# Nanobody substitutions against a Methanobrevibacter winged helix protein

The target is a winged helix-turn-helix domain-containing protein from Methanobrevibacter sp.

Target sequence: MQNNSQCSWVLNYLKKNQKGLTSMRAFCFKRITRLSSIIYNLRQKGYLIHTFKEPNTLIRGTHARYVLLKDEPELFI

Starting nanobody, numbered sequentially along the chain: QVQLVESGGGLVQAGGSLRLSCAASGSSIRNWQLGWYRQAPGKQREVVATSYDEDETTYADSVKGRFTISRDNDKNTVDLQMNNLKPEDTADYYCRAIEILPYRRYRDYWGQGTQVTVSS

Folding the sequences together gives this model.
């Protein structure tokens, strides 16, 4: 149930937000700790999602920002 | 303008290996989403492997552990190493490049395909 709620929330957020979603924002808004797992599941369902790798602001390293490129999944089946 | 040309297809026996290559021209593919797709006769096209950047890839479950996608932004290519090939891998293989644009926009490019036949 929680995974389904988090997955639906992520999908809706991506549809409404042109700049996409980061793990920090997903945690702050919905306490999602495994955003990359949710993104994997959405990609397996056919959603066209891109990853931008961006440098962190205050600490070393990079973080991912995920962007949904279109609202409907690709149905090649 | 932007063109994708696949190469490396052919006939190989089961258990063998092939390396497909996709050469892009007309634009750099740096920061683009790249992928390999396949379509067997009488079946719908399916994703095989996707490269989101240098380190992030995904694979169809049917090819995981056997196929490896790799990109070379300097040579403007994306390759698919196919190992332990099976007859069910027989298909036309297509390169796809997605040019990422601001505000969730994108442009979609496809190659003409290269045929892979795996005999038993």
């Amino acid at each position: 149930m929680q995974n389904n709620s988090q997955c639906s929330w992520v999908l809706n957020y991506l549809k409404k937000n042109q700049k996409g979603l980061t793990s920090m924002r997903a945690f702050c808004f919905k306490r999602i700790t495994r955003l990359s797992s949710i993104i994997y599941n959405l990609r397996q369902k056919g959603y066209l999602i891109h990853t931008f790798k961006e440098p962190n602001t205050l600490i070393r390293g990079t973080h991912a920002r995920y962007v949904l490129l279109k609202d409907e999944p690709e149905l090649f089946i | 303008q932007v063109q994708l040309v696949e190469s490396g297809g052919g006939l190989v026996q089961a258990g063998g290996s092939l390396r497909l290559s996709c050469a892009a021209s007309g634009s750099s593919i740096r920061n683009w989403q790249l992928g390999w797709y396949r379509q067997a006769p009488g079946k719908q096209r399916e994703v095989v492997a996707t490269s989101y950047d240098e380190d992030e890839t995904t694979y169809a479950d049917s090819v995981k552990g056997r196929f490896t996608i790799s990109r070379d932004n300097d040579k403007n290519t994306v390759d698919l190493q196919m190992n332990n090939l099976k007859p069910e891998d027989t298909a036309d293989y297509y390169c796809r490049a997605i040019e990422i644009l601001p505000y969730r926009r994108y442009r979609d490019y496809w190659g003409q395909g290269t045929q892979v036949t795996v005999s038993s």

All structures and binding effects here are computed, and only experiments could confirm them.

## 1. What does Y103K do in the binder's CDR3?

The substitution is computed to be neutral, so the starting design remains the current lead. The tyrosine rests against target Q18, whereas the lysine only grazes it. This suggests that the ring's contact with the glutamine contributes little in the starting pose.

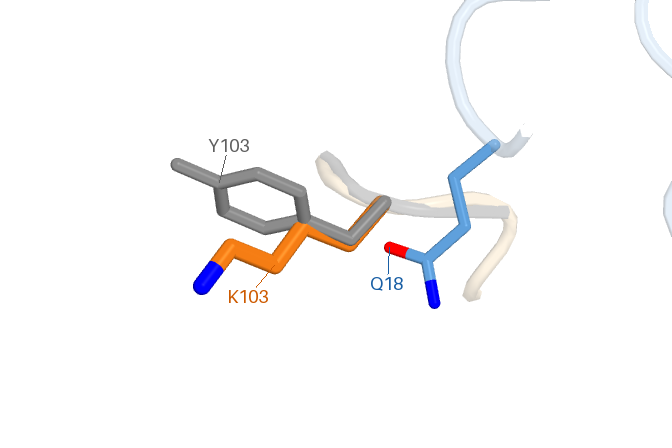
Y103K beside target Q18, with the old side chain in gray, the new one in orange and target residues in blue. Here and below, any dashes link polar atoms that lie close in one sampled model; the discussion ignores those that don't recur across predictions.

## 2. How does the binder fare with I98R and Y103R in CDR3?

This pair is expected to hurt and is dropped. R98 keeps the isoleucine's packing on target L48 and adds a salt bridge to target E74, but binder R96 loses its own bridge to that glutamate. R103 gives up the tyrosine's contact with target Q18, and other contacts shift both ways. The new arginine at 98 may merely displace an existing partner, though neither substitution is tested alone.

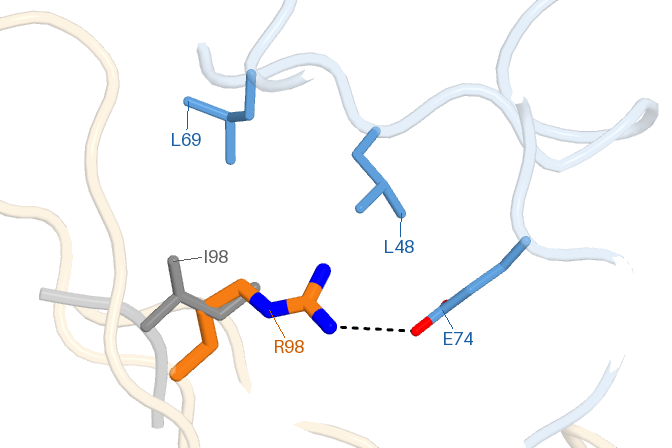
I98R with target L48, L69 and E74.

## 3. What happens when D53E lengthens an acid in the binder's CDR2?

No clear change is predicted, and the current lead stands. The aspartate forms a salt bridge with target K53. The longer glutamate instead lies against target F52 and K53 and hydrogen bonds to the lysine's backbone, apparently an even trade.

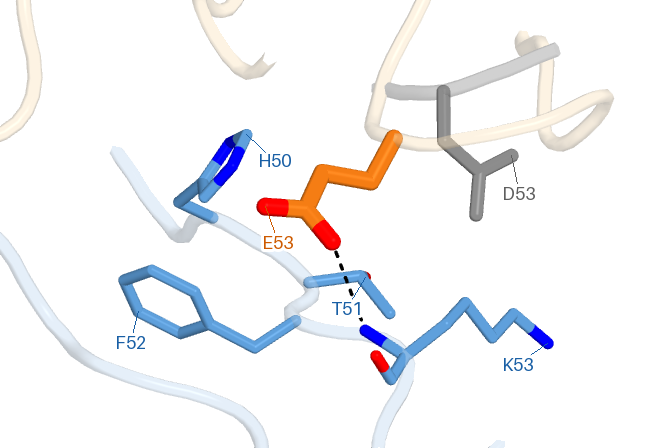
D53E with target H50, T51, F52 and K53.

## 4. What is the effect of Y59L in the binder's CDR2?

The candidate is computed to be on a par with the current lead and is not kept. Tyrosine and leucine both merely brush target Q44, so the ring probably has little to offer here. Binder D53 also loses its salt bridge to target K53, with no evident cost.

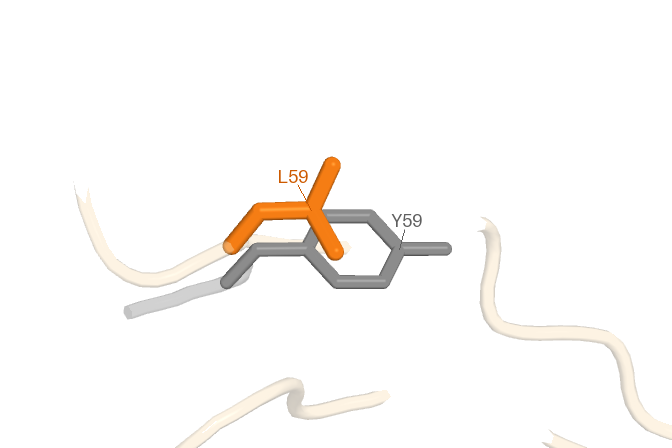
Y59L, with no target residue near enough to draw.

## 5. What comes of I98S in the binder's CDR3?

The expected effect is neutral, leaving the current lead in place. The small, polar serine loses the isoleucine's hydrophobic contact with target L48. Meanwhile, binder T58 settles against target Y40, and the backbone of binder Y59 hydrogen bonds to target Q44. These gains may offset the loss.

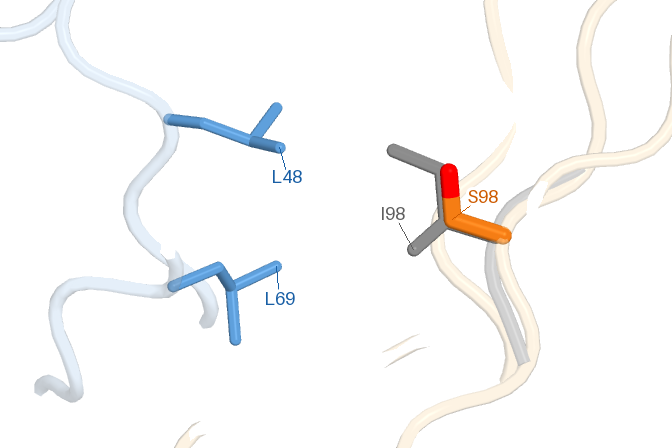
I98S with target L48 and L69.

## 6. How does the binder respond to N31G in CDR1?

The prediction hardly moves, and the asparagine stays. Both it and the glycine make only glancing contact with target H50, as fits a position at the edge of the interface. A new hydrogen bond from binder D61 to target Y40 brings no clear benefit.

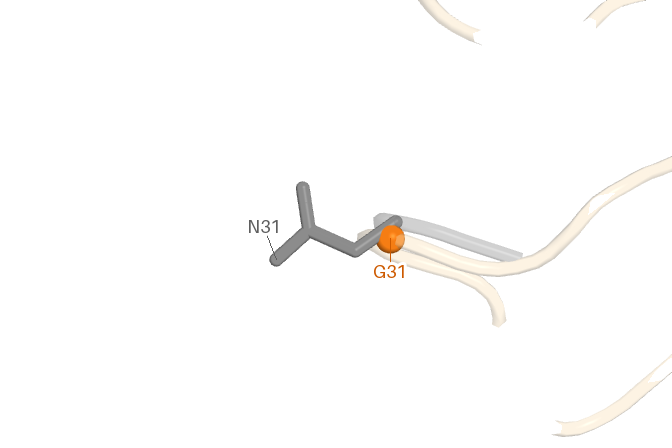
N31G, with no target residue within drawing range.

## 7. What do Q33F in CDR1 and E56P in CDR2 do to the binder?

Together they are computed to be strongly unfavorable and are discarded. Binder Q33 hydrogen bonds to target H50 and the backbone of target I49, which phenylalanine's ring cannot do; it leans on target L48 instead. Binder E56 forms a salt bridge with target R43 and a hydrogen bond with target T51, and proline loses both.

Binder D55 takes over at T51, but binder Y52 also loses its hydrogen bond to R43. The combined loss of polar contacts is a plausible cause, although proline may also distort the loop.

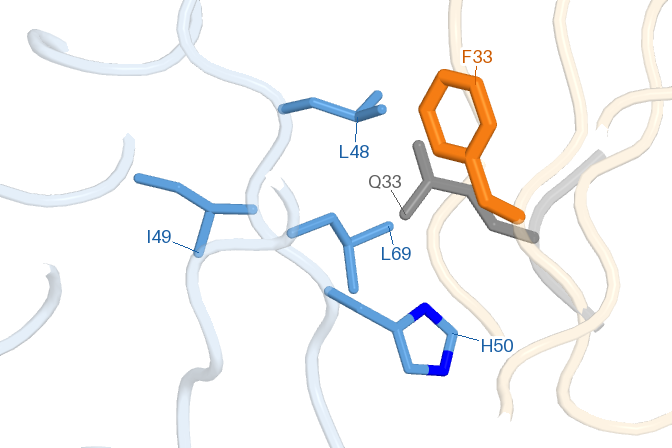
Q33F with target L48, I49, H50 and L69.

## 8. What follows from Y52R in the binder's CDR2 and Y106D in its CDR3?

The candidate is expected to hurt binding severely and is set aside. It yields no reliable binding arrangement, so its contacts are unknown. In the current lead, binder Y52 packs against and hydrogen bonds to target R43, while binder Y106 lies on target L48, L69 and K70. An arginine might be repelled by R43, and an aspartate would poorly suit the leucines, but their effects cannot be separated.

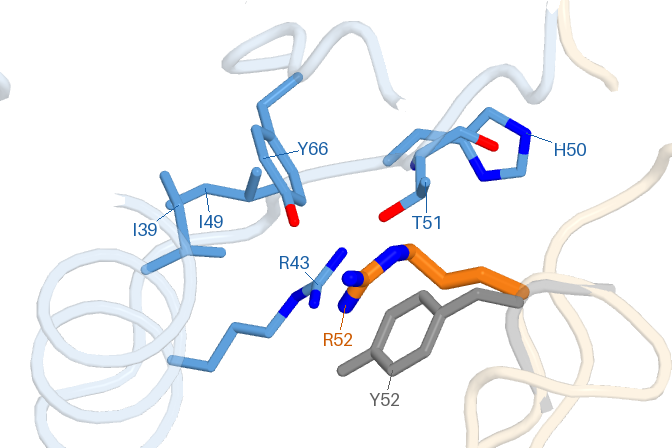
Y52R laid onto the earlier design's pose, with target I39, R43, I49, H50, T51 and Y66.

## 9. How do N31D in the binder's CDR1 and I100Y in its CDR3 play out?

Their net effect is computed to be neutral, and neither is kept. D31, like the asparagine, scarcely reaches target H50. Y100 retains the isoleucine's packing on target H50, F52 and L69 and extends to V67, so this largely hydrophobic patch seems to accept a ring. Binder Q33 loses its hydrogen bonds, perhaps cancelling any gain.

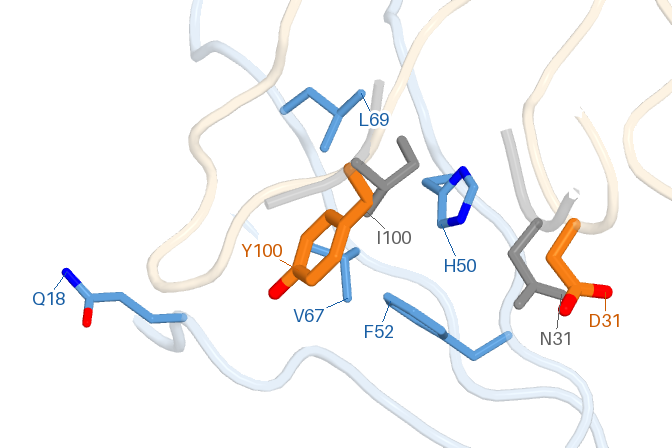
I100Y and N31D with target Q18, H50, F52, V67 and L69.

## 10. What about E54D in the binder's CDR2 with P102G in its CDR3?

This pair is computed to be favorable, and the candidate becomes the current lead. Neither acid at binder position 54 holds a steady contact in this comparison. The proline has none either, and the glycine only skims target F52.

The gains appear in the framework. Binder R45 and V47 form backbone-to-backbone hydrogen bonds with target I77 and L75, respectively, and binder E46 packs against target F76. These seem to outweigh losses at binder Q33, Y52 and Y106. Glycine's flexibility may let the nanobody settle differently, but the credit belongs to the pair.

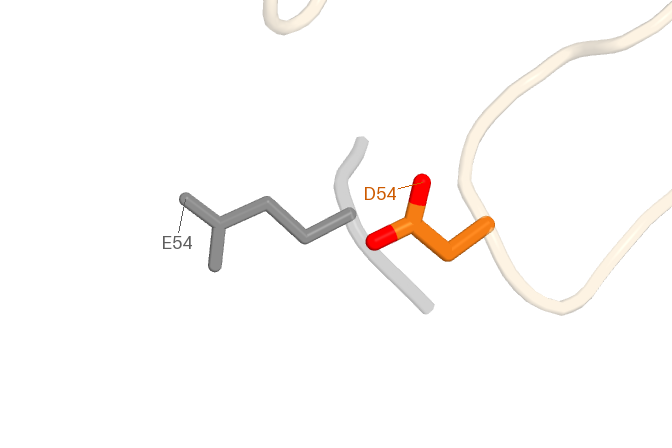
E54D, with no target residue close enough to show.

## 11. What does Y52N do in the binder's CDR2?

The substitution is expected to hurt, so tyrosine is retained. Asparagine still touches target R43, and binder Q33 and D53 gain hydrogen bonds, but binder T58 comes away from target Y40. The small amide probably covers the arginine less well than a broad aromatic ring does.

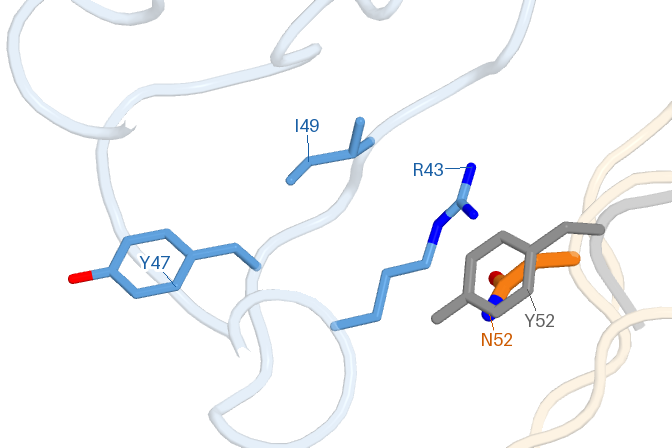
Y52N with target R43, Y47 and I49.

## 12. How does the binder fare with D53S in CDR2?

The serine is expected to help, and this candidate takes over as the current lead. The aspartate's salt bridge to target K53 disappears, leaving only light contact with target H50 and T51. Binder Q33 also loses its hydrogen bond to the backbone of target I49. The contacts do not explain the gain, though a small, uncharged residue may be easier to accommodate here.

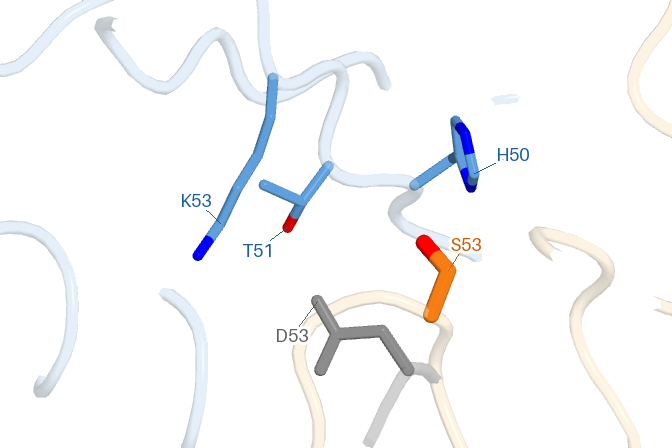
D53S with target H50, T51 and K53.

## 13. What is the effect of Q33I in the binder's CDR1?

The change is computed to be favorable and is carried into the current lead. By now the glutamine has lost its hydrogen bonds and only grazes target L48, I49 and L69. Isoleucine packs against target H50, while binder Y52 gains contact with target I49. A compact hydrophobic side chain likely suits this stretch of strand better than an amide without a partner.

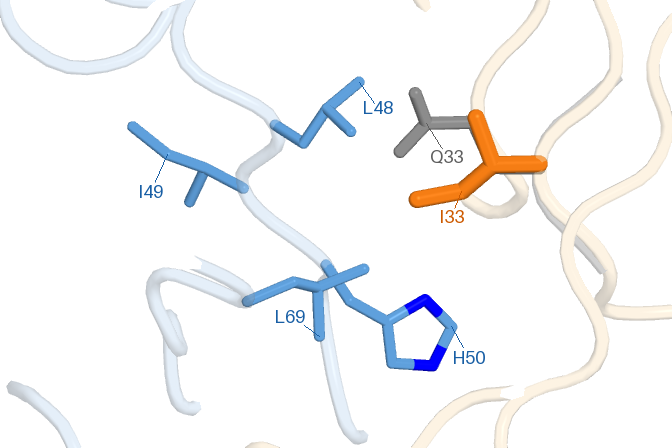
Q33I with target L48, I49, H50 and L69.

## 14. What happens with I33W in the binder's CDR1 and Y106I in its CDR3?

The combination is computed to be highly unfavorable and is rejected. Tryptophan spreads beyond target H50 to L48, I49 and L69, while I106 keeps the tyrosine's contact with L69. However, the framework loses its backbone bonds to target L75 and I77 and binder E46's packing on target F76. Binder D108 also ends up near the like-charged target E74. The bulky ring may push the nanobody out of position, though Y106I could contribute too.

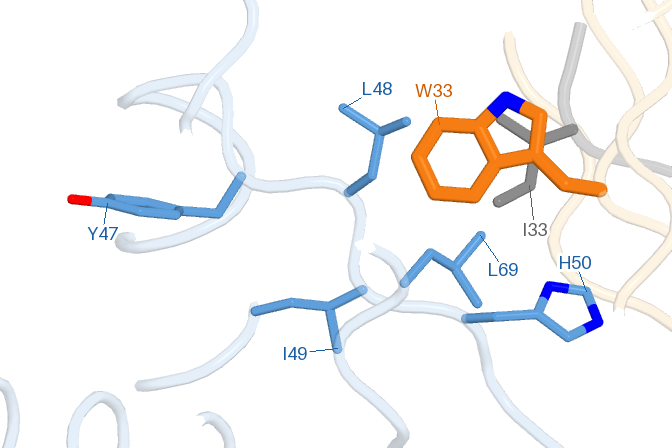
I33W with target Y47, L48, I49, H50 and L69.

## 15. What comes of Y52F in the binder's CDR2?

It is expected to make little difference, so the current lead is unchanged. Phenylalanine keeps the packing on target R43 and I49 but lacks the tyrosine's hydrogen bond to the backbone of target Y47. Binder S53 gains a bond to target H50. Taken with Y52N, this suggests that the ring matters more than the hydroxyl.

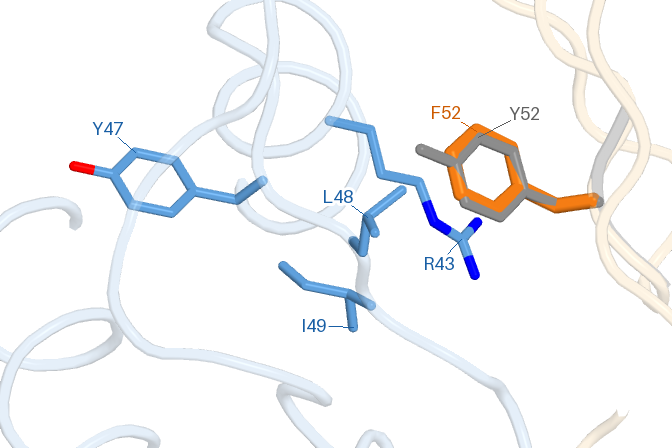
Y52F with target R43, Y47, L48 and I49.

## 16. How does the binder respond to R96W and I100L in CDR3?

These substitutions are expected to hurt and are not adopted. Tryptophan trades the arginine's salt bridge with target E74 for packing on target L48. Leucine meets the same target residues as isoleucine: H50, F52 and L69. Binder Y37 picks up a hydrogen bond to E74, but binder R45 loses its backbone bond to target I77. R96W looks the likelier cause, although it is not isolated.

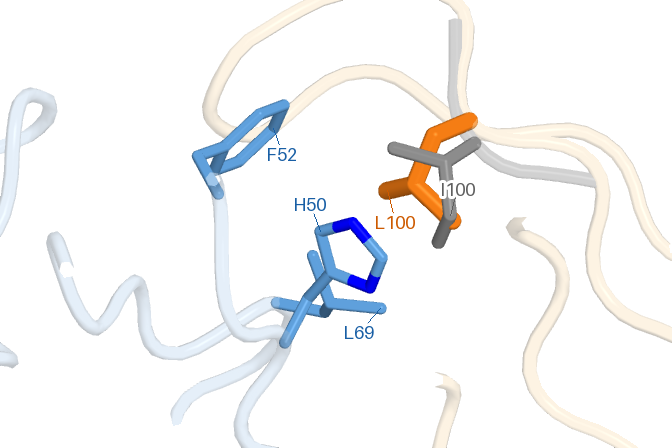
I100L with target H50, F52 and L69.

## 17. What does G102L do in the binder's CDR3?

The computed effect is neutral, and glycine stays. Its faint contact with target F52 gives way to no lasting contact for leucine. Neighboring binder Y103 loses its hold on target F52, E54 and R65, while binder S53 and R104 gain contacts. The loop seems able to rearrange at little cost, so glycine is apparently not essential.

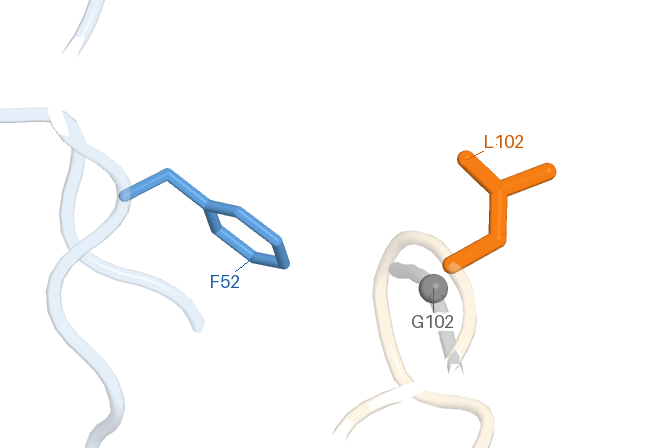
G102L with target F52.

## What does this target want from a binder?

The best design is candidate 13, which carries Q33I, D53S, E54D and P102G. It is predicted to bind far better than the starting nanobody, with a confidently modelled interface.

Final sequence: QVQLVESGGGLVQAGGSLRLSCAASGSSIRNWILGWYRQAPGKQREVVATSYSDDETTYADSVKGRFTISRDNDKNTVDLQMNNLKPEDTADYYCRAIEILGYRRYRDYWGQGTQVTVSS

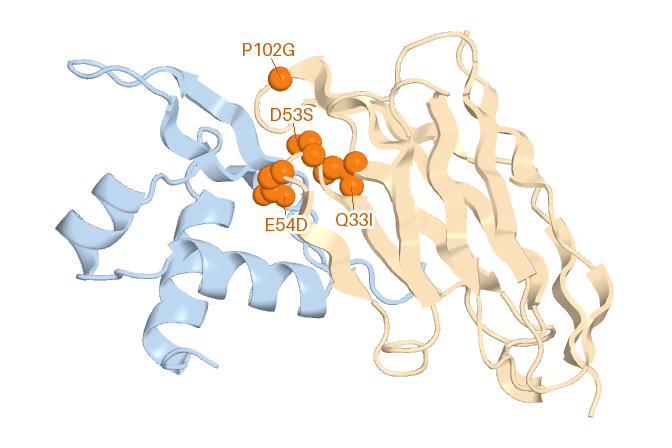
The whole final complex, with the target in pale blue, the binder in pale orange and side chains that differ from the start as orange spheres.

Along the target's strands, the predictions favor a compact hydrophobic residue at binder position 33 against target H50, and a hydrophobic one at 100 against target H50, F52 and L69. Near target R43, they favor an aromatic ring at binder position 52 and uncharged serine at 53. In the final model, binder D54 supplies the salt bridge to that arginine.

At the target's C-terminal end, the favored designs pair the backbones of binder R45 and V47 with target I77 and L75, while binder R96 bridges to target E74. Binder R104 bridges to target D71, and binder Y106 covers target L69, though neither is varied alone.

Binder positions 31, 59 and 102 appear tolerant. The predictions argue against asparagine at binder position 52. Less certainly, because they come paired, they also disfavor large rings at 33, proline at 56, arginine at 52 or 98, aspartate at 106 and tryptophan at 96. Extra side-chain packing is not expected to pay when it costs the framework its grip on the target's tail.